The target was an immunity protein 30 domain-containing protein from Paenibacillus.

Target sequence: MELKEIMQLPDIMLKEKTEEYFIKYINYIEGKDKVSSLGVLESFSELADRHAYTYELLDDLLRKRVDNIVQTLWDPTSVELVDLYSSVVVNLNLKDCYELMRSSLTTRLNDDVRKIVEETIDEIGEEIELPYKMN

Starting minibinder sequence: MTLREKAHLAFDVLKKAKRVPGGRLTAEDYRIAQAALDEAAANSGDLVGQLIYQNVANATRQVERQ

Modelled complex:
């Protein structure tokens, strides 16, 4: 299932349907020899935007599978990749991705990347997984 | 309007702005997004309220950054 097919999906779907598309997409990219980080983050971003309409969390196992994949796509040299990364991380509540993002502040970062990371942390706080009370 | 209805309108205006090259939020778009944020904050003891707040705020930042 390629990005152009994902973009044709309805904006509003039940949680179970969005989860089916996440699983289908993960199986698709795992079957390929090589995928671009941009293509994967764009595809996850489109699926995550649709998942946001469900007002629910992804199933714990699936959320962890996505978290593991997205961690490999952290690229602090690219503002575009970081922007997509941060959107996916927030929309899907990806704990380990968020911690990797937070820890990056101890390193040298491009100014635009640092700004995205700091804005995300200001909004989310220390804990990205819910049911985390207001912070 | 309910929390979910306000969220729905907010997501619609934010997604439309995100999909337009150089897209920006109008004053009306900001009012719609802010109404969703205010209602979500009023429901912050509930998972749905927390999710809506985070997701609307995130989408707003994304549009502002493009």
């Amino acid at each position: 299932m390629e990005l152009k097919e994902i973009m044709q999906l309805p904006d509003i779907m039940l949680k179970e349907k969005t989860e089916e598309y996440f699983i289908k997409y993960i199986n698709y990219i795992e079957g390929k020899d090589k995928v671009s980080s941009l293509g994967v983050l764009e595809s996850f971003s489109e699926l995550a935007d649709r998942h946001a309409y469900t007002y629910e969390l992804l199933d714990d196992l699936l959320r962890k599978r996505v978290d593991n994949i997205v961690q490999t796509l952290w690229d602090p040299t690219s503002v575009e990749l970081v922007d997509l990364y941060s959107s996916v991380v927030v929309n899907l509540n990806l704990k380990d991705c968020y911690e990797l993002m937070r820890s990056s502040l101890t390193t040298r970062l491009n100014d635009d990347v640092r700004k995205i990371v700091e804005e995300t942390i200001d909004e989310i706080g220390e804990e990205i997984e819910l049911p985390y009370k207001m912070n | 309007m309910t929390l979910r209805e306000k969220a729905h309108l907010a997501f619609d205006v934010l997604k439309k702005a995100k999909r337009v090259p150089g897209g920006r939020l109008t004053a009306e778009d900001y009012r719609i997004a802010q109404a969703a944020l205010d209602e979500a904050a009023a429901n912050s003891g509930d998972l749905v309220g927390q999710l809506i707040y985070q997701n609307v705020a995130n989408a707003t930042r994304q549009v502002e950054r493009q």

All structures and outcomes here were computed rather than measured, with each effect judged by comparing predicted interfaces.

The first trial, H8M, replaced His8 in the binder's first helix, which rested against the target's Ile12 and Tyr53. The predicted effect was much weaker binding. The variant could not be placed reliably on the target, so there were no new contacts to read. Methionine lacks the hydrogen-bonding ring of histidine, which suggested that this position needed some polarity.

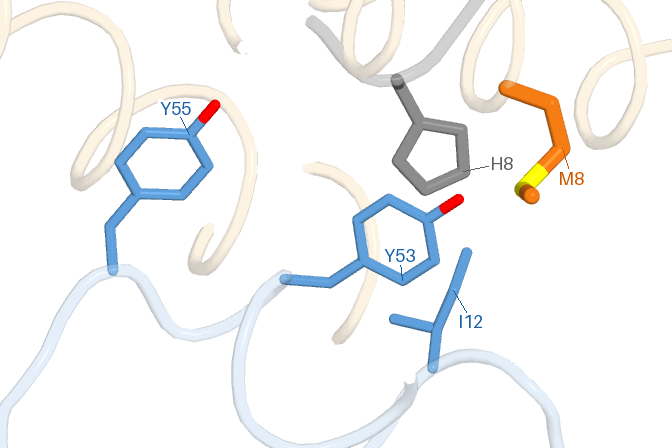
H8M beside target Ile12, Tyr53 and Tyr55, with the old side chain gray, the new one orange and target residues blue. Throughout, dashed lines are the polar contacts of just the one model drawn; a bond that most other predictions lack is treated as absent in the text.

Trial 2 paired D12P with A57Q. Binder Asp12 had hydrogen-bonded to target Tyr53, while Ala57, in the binder's third helix, lay against target Glu123. The modelled binding outlook was negative. Both new residues touched the same partners, but the hydrogen bond disappeared, as did neighboring contacts with target Ile12 and Ala52. Proline may have distorted the first helix, although its effect could not be separated from the glutamine's.

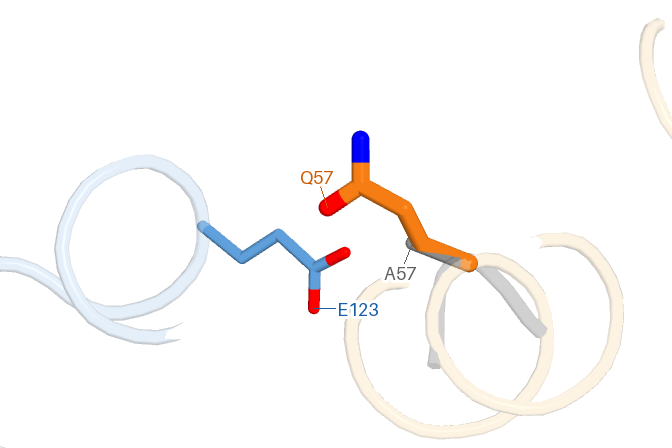
A57Q beside target Glu123.

In trial 3, G45I changed a binder loop glycine that only grazed target Lys133. Predicted affinity turned out far lower, and no dependable complex emerged. So slight a contact did not explain the result; perhaps the loop needed a backbone shape that glycine allows and branched isoleucine resists.

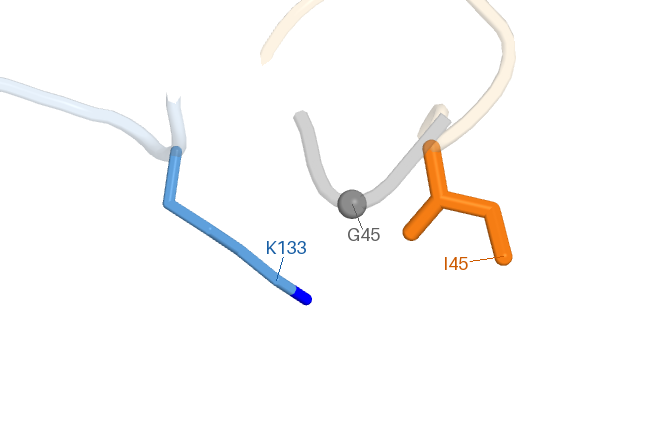
G45I, overlaid on the parent's pose, near target Lys133.

Trial 4 made Q54I in the third helix, where binder Gln54 leaned on target Ile124. The predicted effect was stronger binding, and the variant became the parent sequence, the basis for the next substitution. Isoleucine kept that contact and reached target Val90 and Pro131, although binder Gln50 and Leu51 let go of target Leu130. A hydrocarbon side chain probably suited this nonpolar patch better than an amide.

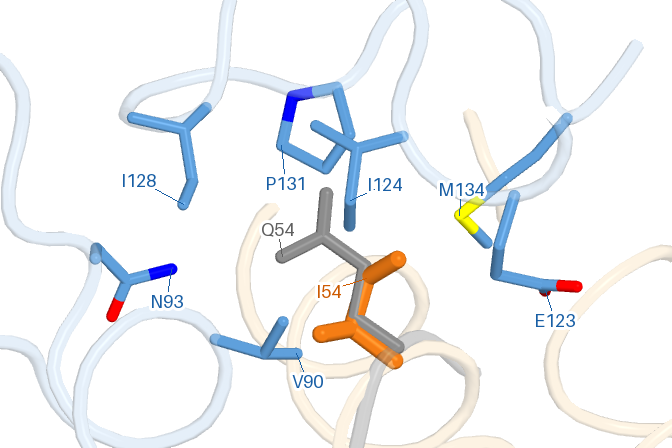
Q54I among target residues including Val90, Ile124 and Pro131.

Trial 5, R61Q, replaced an arginine in the binder's third helix that formed a salt bridge with target Glu123. The predicted outlook for binding was strongly negative, and the binder's placement became uncertain. Glutamine is shorter and uncharged, so losing the ion pair was a plausible cause.

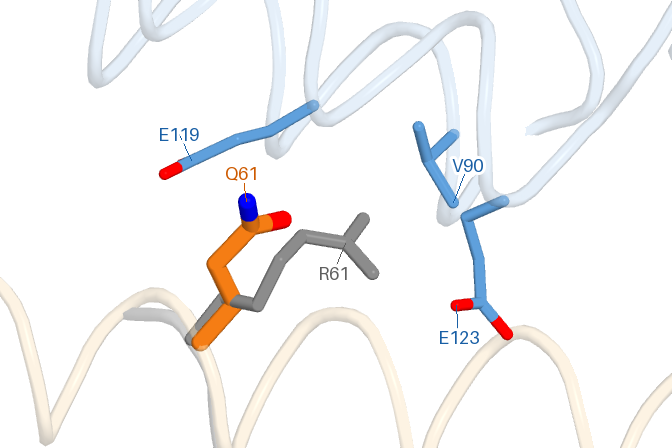
R61Q, overlaid on the parent's pose, with target Val90, Glu119 and Glu123.

Trial 6 combined H8N and Q62R. Binder His8 touched target Ile12 and Tyr53, while Gln62, in the binder's third helix, sat against target Ser87 and hydrogen-bonded to it. Computed affinity came out higher, and both substitutions entered the parent sequence. The new Asn8 stayed against target Tyr53 and added hydrogen bonding to target Tyr55, partly through backbone atoms. The new Arg62 preserved the contacts with target Ser87, though binder Asn58 lost its bond to that serine's backbone. Either the added hydrogen bonding or a positive charge near target Asp83 could have helped.

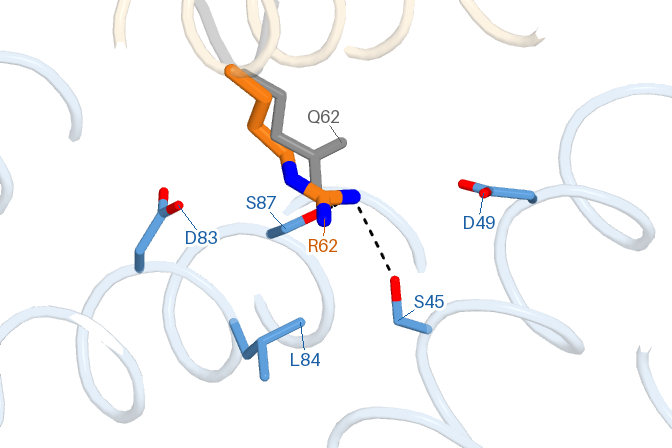
Q62R with target residues including Asp83, Leu84 and Ser87.

In trial 7, R19L removed a first-helix arginine of the binder that paired with target Glu46 but also lay near the like-charged target Arg50. Binding was expected to become much weaker, and no trustworthy bound arrangement was found. The salt bridge apparently mattered more than any relief from repulsion.

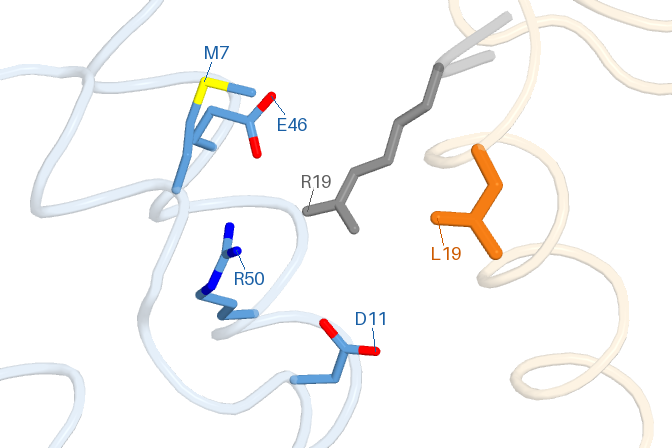
R19L, overlaid on the parent's pose, with target Asp11, Glu46 and Arg50.

Trial 8, R4S, shortened a residue early in the binder's first helix that lay against target Tyr55. The computed binding outlook was very negative. Serine still touched that tyrosine and made a backbone hydrogen bond with it, while packing against target Glu123 shifted from binder Arg61 to Ala57. These modest changes did not account for the drop, which may have reflected lost length or charge.

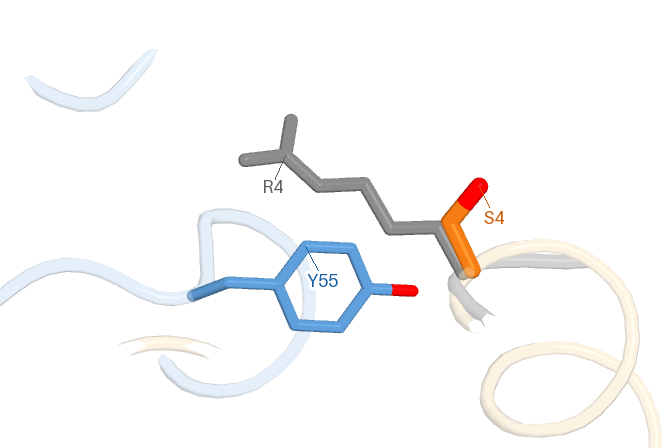
R4S beside target Tyr55.

Trial 9 introduced N55Y in the third helix, where binder Asn55 only brushed target Ala52, Val90 and Asn91. Modelled affinity turned out higher, so the tyrosine joined the parent sequence. It settled against target Ala52 and Asn91, and elsewhere the binder gained contact with target Leu130 and Glu123 while losing it with Tyr132. The larger side chain probably filled space that asparagine had left open.

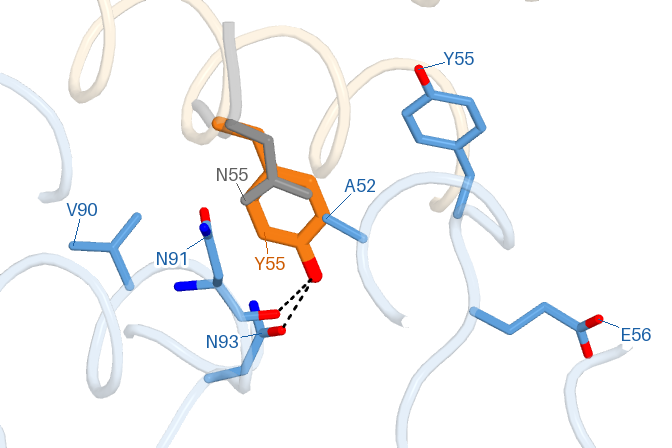
N55Y with target residues including Ala52, Val90 and Asn91.

Trial 10, Y55M, exchanged that same binder tyrosine, with its contacts to target Ala52 and Asn91, for methionine. The expected effect was stronger binding, and methionine was carried forward. It kept both partners and added target Val90, even as binder Leu51 drew away from target Tyr55 and Glu56, and binder Ile54 from target Leu130. A flexible nonpolar chain seemed to fit this space better than a rigid ring.

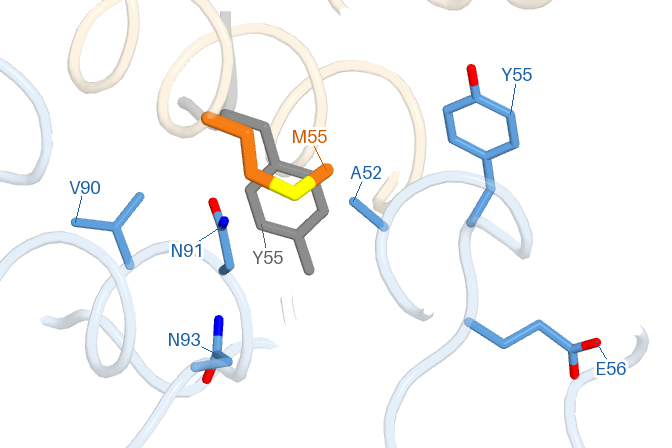
Y55M with target residues including Ala52, Val90 and Asn91.

Trial 11 made F11L and R19N in the first helix. Binder Phe11 nestled among target Ala52, Tyr53 and Tyr55, and binder Arg19 paired with target Glu46. The computed binding outlook was sharply negative, with no reliable placement. Losing the aromatic ring, the salt bridge or both could have been responsible.

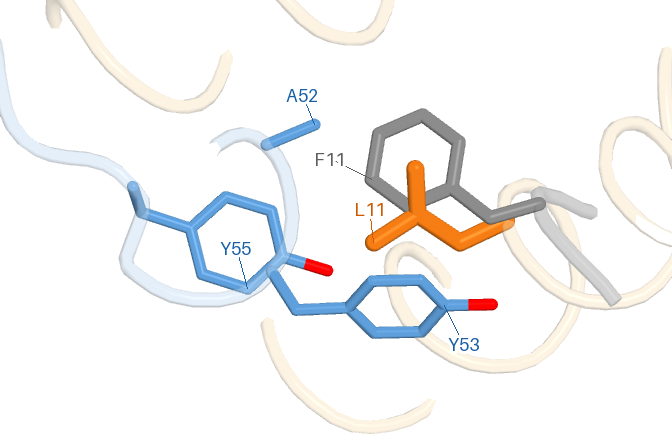
F11L, overlaid on the parent's pose, with target Ala52, Tyr53 and Tyr55.

In trial 12, R62H replaced a binder arginine that by then formed a salt bridge with target Asp83 as well as hydrogen-bonding to target Ser87. Predicted affinity fell steeply, and the complex was left unresolved. Histidine, shorter and mostly neutral, probably could not serve both partners.

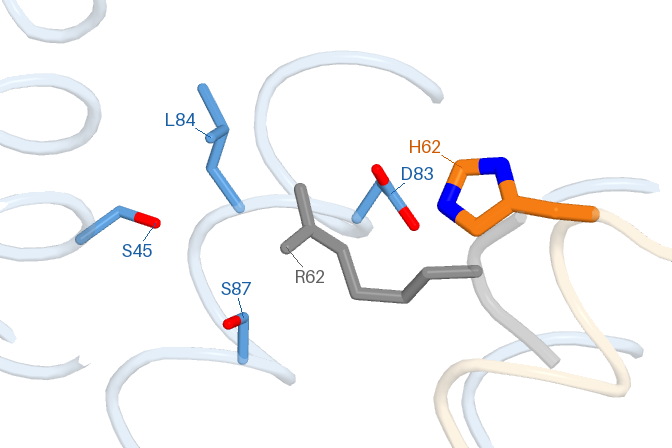
R62H, overlaid on the parent's pose, with target Asp83, Leu84 and Ser87.

Trial 13, R4K, returned to binder Arg4, which now both touched target Tyr55 and made a backbone hydrogen bond with it. Binding was predicted to be neither stronger nor weaker, and the parent sequence kept arginine. Lysine held the packing without the hydrogen bond, and binder Arg61 lost its packing against target Glu123. Set beside the serine result, this suggested that a long, positive side chain was what counted.

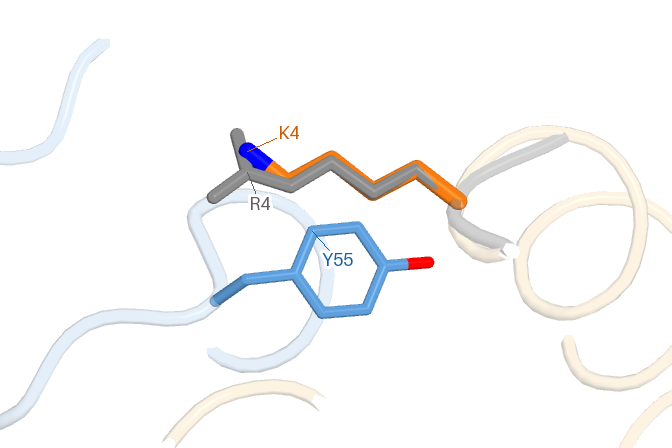
R4K beside target Tyr55.

Trial 14 combined R4H and K18H in the first helix, where binder Arg4 engaged target Tyr55 and binder Lys18 scarcely reached target Asp83. The modelled outlook for binding was much poorer, and the variant had no well-defined position. This fitted a need for length and charge at binder position 4, but the loss of the lysine might also have contributed.

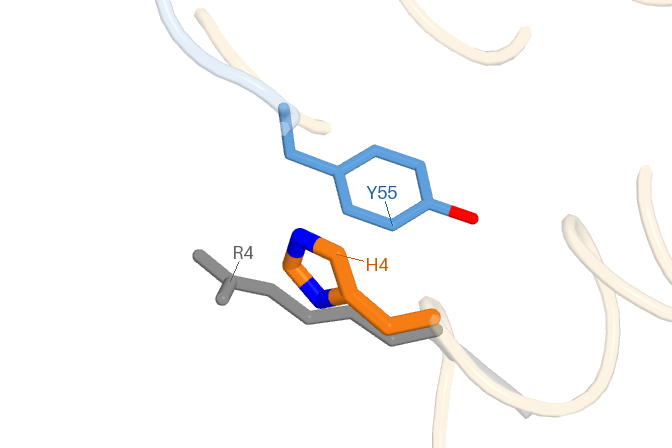
R4H, overlaid on the parent's pose, beside target Tyr55.

Trial 15, Y53N, altered the binder's own Tyr53, a third-helix residue in only glancing contact with target Glu123. Computed affinity proved far lower, with no credible complex to inspect. The interface contacts offered no explanation, though the ring may have supported the binder's fold.

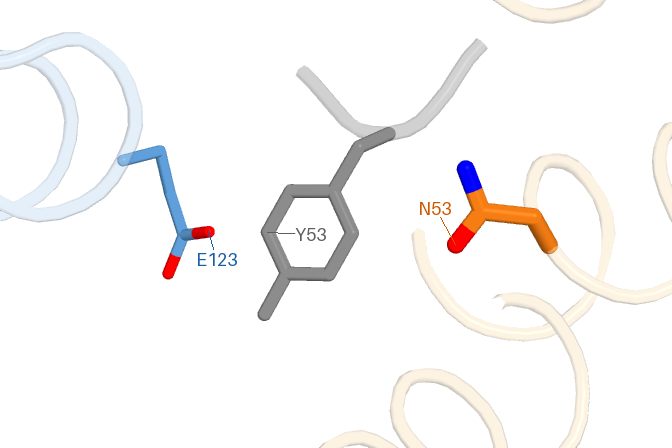
Y53N, overlaid on the parent's pose, near target Glu123.

Trial 16 brought together A7E and R61Y. Ala7, in the binder's first helix, sat against target Tyr55; binder Arg61 lay along target Glu119 and Glu123, bonding to the former's backbone and pairing with the latter's charge. The predicted effect was far weaker binding, and the placement was unreliable. Glutamate may have crowded the target tyrosine, while losing arginine presumably cost the salt bridge, as with R61Q.

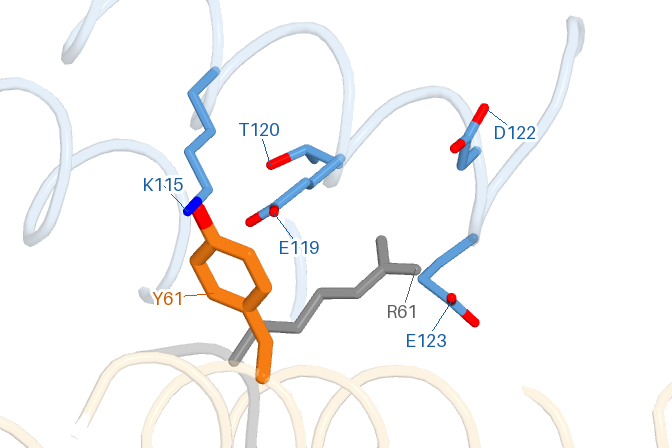
R61Y, overlaid on the parent's pose, with target residues including Glu119 and Glu123.

Trial 17 made N58Y and R62E in the third helix. Binder Asn58 touched target Val90, and binder Arg62 held target Asp83 and Ser87. The modelled binding outlook was much worse, and no clear bound structure emerged. Glutamate could have repelled target Asp83, but the added bulk of tyrosine was another possible cause.

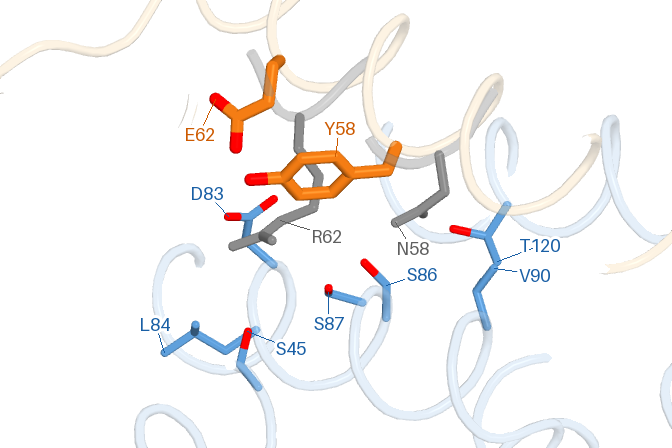
R62E and N58Y, overlaid on the parent's pose, with target residues including Asp83, Ser87 and Val90.

In trial 18, F11I changed only the binder phenylalanine that lay among target Ala52, Tyr53 and Tyr55. Predicted affinity turned out far lower. Of those partners isoleucine reached just Tyr53, and the hydrogen bonds from binder Asp12 to target Tyr53 and from binder Arg61 to target Glu119 vanished. A short, branched chain apparently could not cover the surface that the flat ring had spanned.

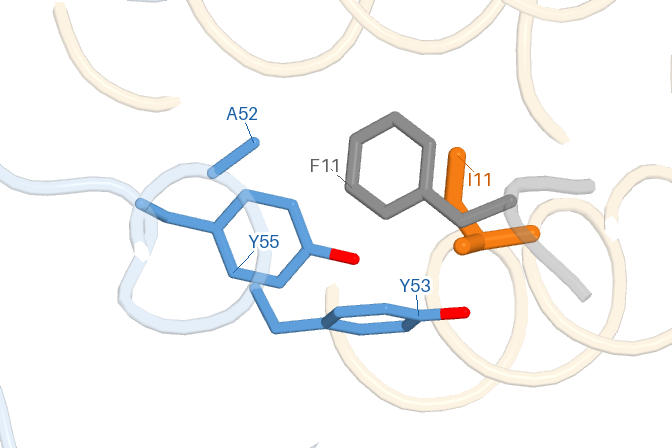
F11I with target Ala52, Tyr53 and Tyr55.

Trial 19, F11Y, added a hydroxyl to the same binder ring, set against target Ala52, Tyr53 and Tyr55. The expected effect was much weaker binding. The new tyrosine hydrogen-bonded to target Asp49 and Asn91 and still touched Ala52 and Tyr53, but it left target Tyr55. Binder Arg61 also lost its bond to the backbone of target Glu119, and binder Arg62 its packing against target Asp83. Accommodating the hydroxyl may have shifted the binder, costing more than the new hydrogen bonds returned.

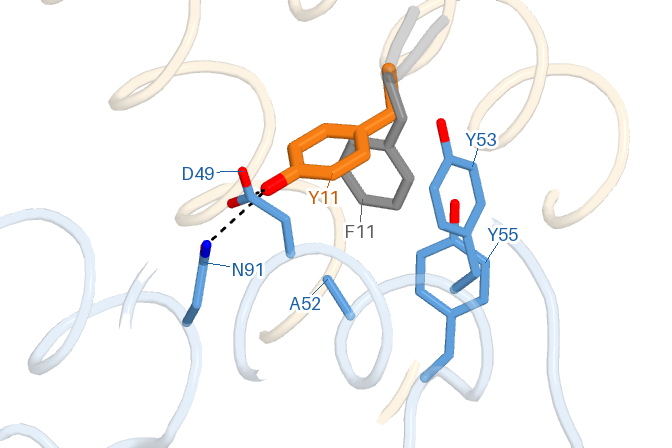
F11Y with target Asp49, Ala52, Tyr53, Tyr55 and Asn91.

The best design overall was the parent sequence established in trial 10. It differed from the start by H8N, Q54I, N55M and Q62R, had a confidently modelled interface, and was predicted to bind far better.

Final sequence: MTLREKANLAFDVLKKAKRVPGGRLTAEDYRIAQAALDEAAANSGDLVGQLIYIMVANATRRVERQ

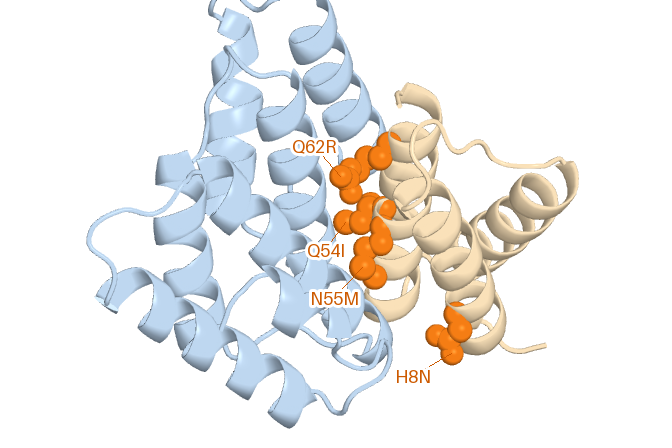
The whole final complex, with the target pale blue, the binder pale orange and side chains that differ from the start as orange spheres.

Taken together, the predictions favored a nonpolar center flanked by polar and positive residues. On the binder's first helix, that meant phenylalanine at position 11 against target Ala52, Tyr53 and Tyr55, arginine or lysine at 4, and arginine at 19 facing target Glu46. The best design also had a small alanine at 7 and hydrogen-bonding residues at 8 and 12, although their individual value was less certain. On the third helix, the predictions favored isoleucine at 54 and methionine at 55 around target Val90, and arginines at 61 and 62 facing target Glu123 and Asp83. Binder Arg65 paired with target Asp83 and Glu119 but was never varied.

The predictions argued against removing the positive charge at binder positions 4, 19, 61 or 62, placing methionine at 8, or giving position 11 a smaller or hydroxyl-bearing side chain. Proline within the first helix was suspect too. The predictions also favored keeping binder Gly45 and Tyr53, where substitutions were costly even though the original residues hardly met the target.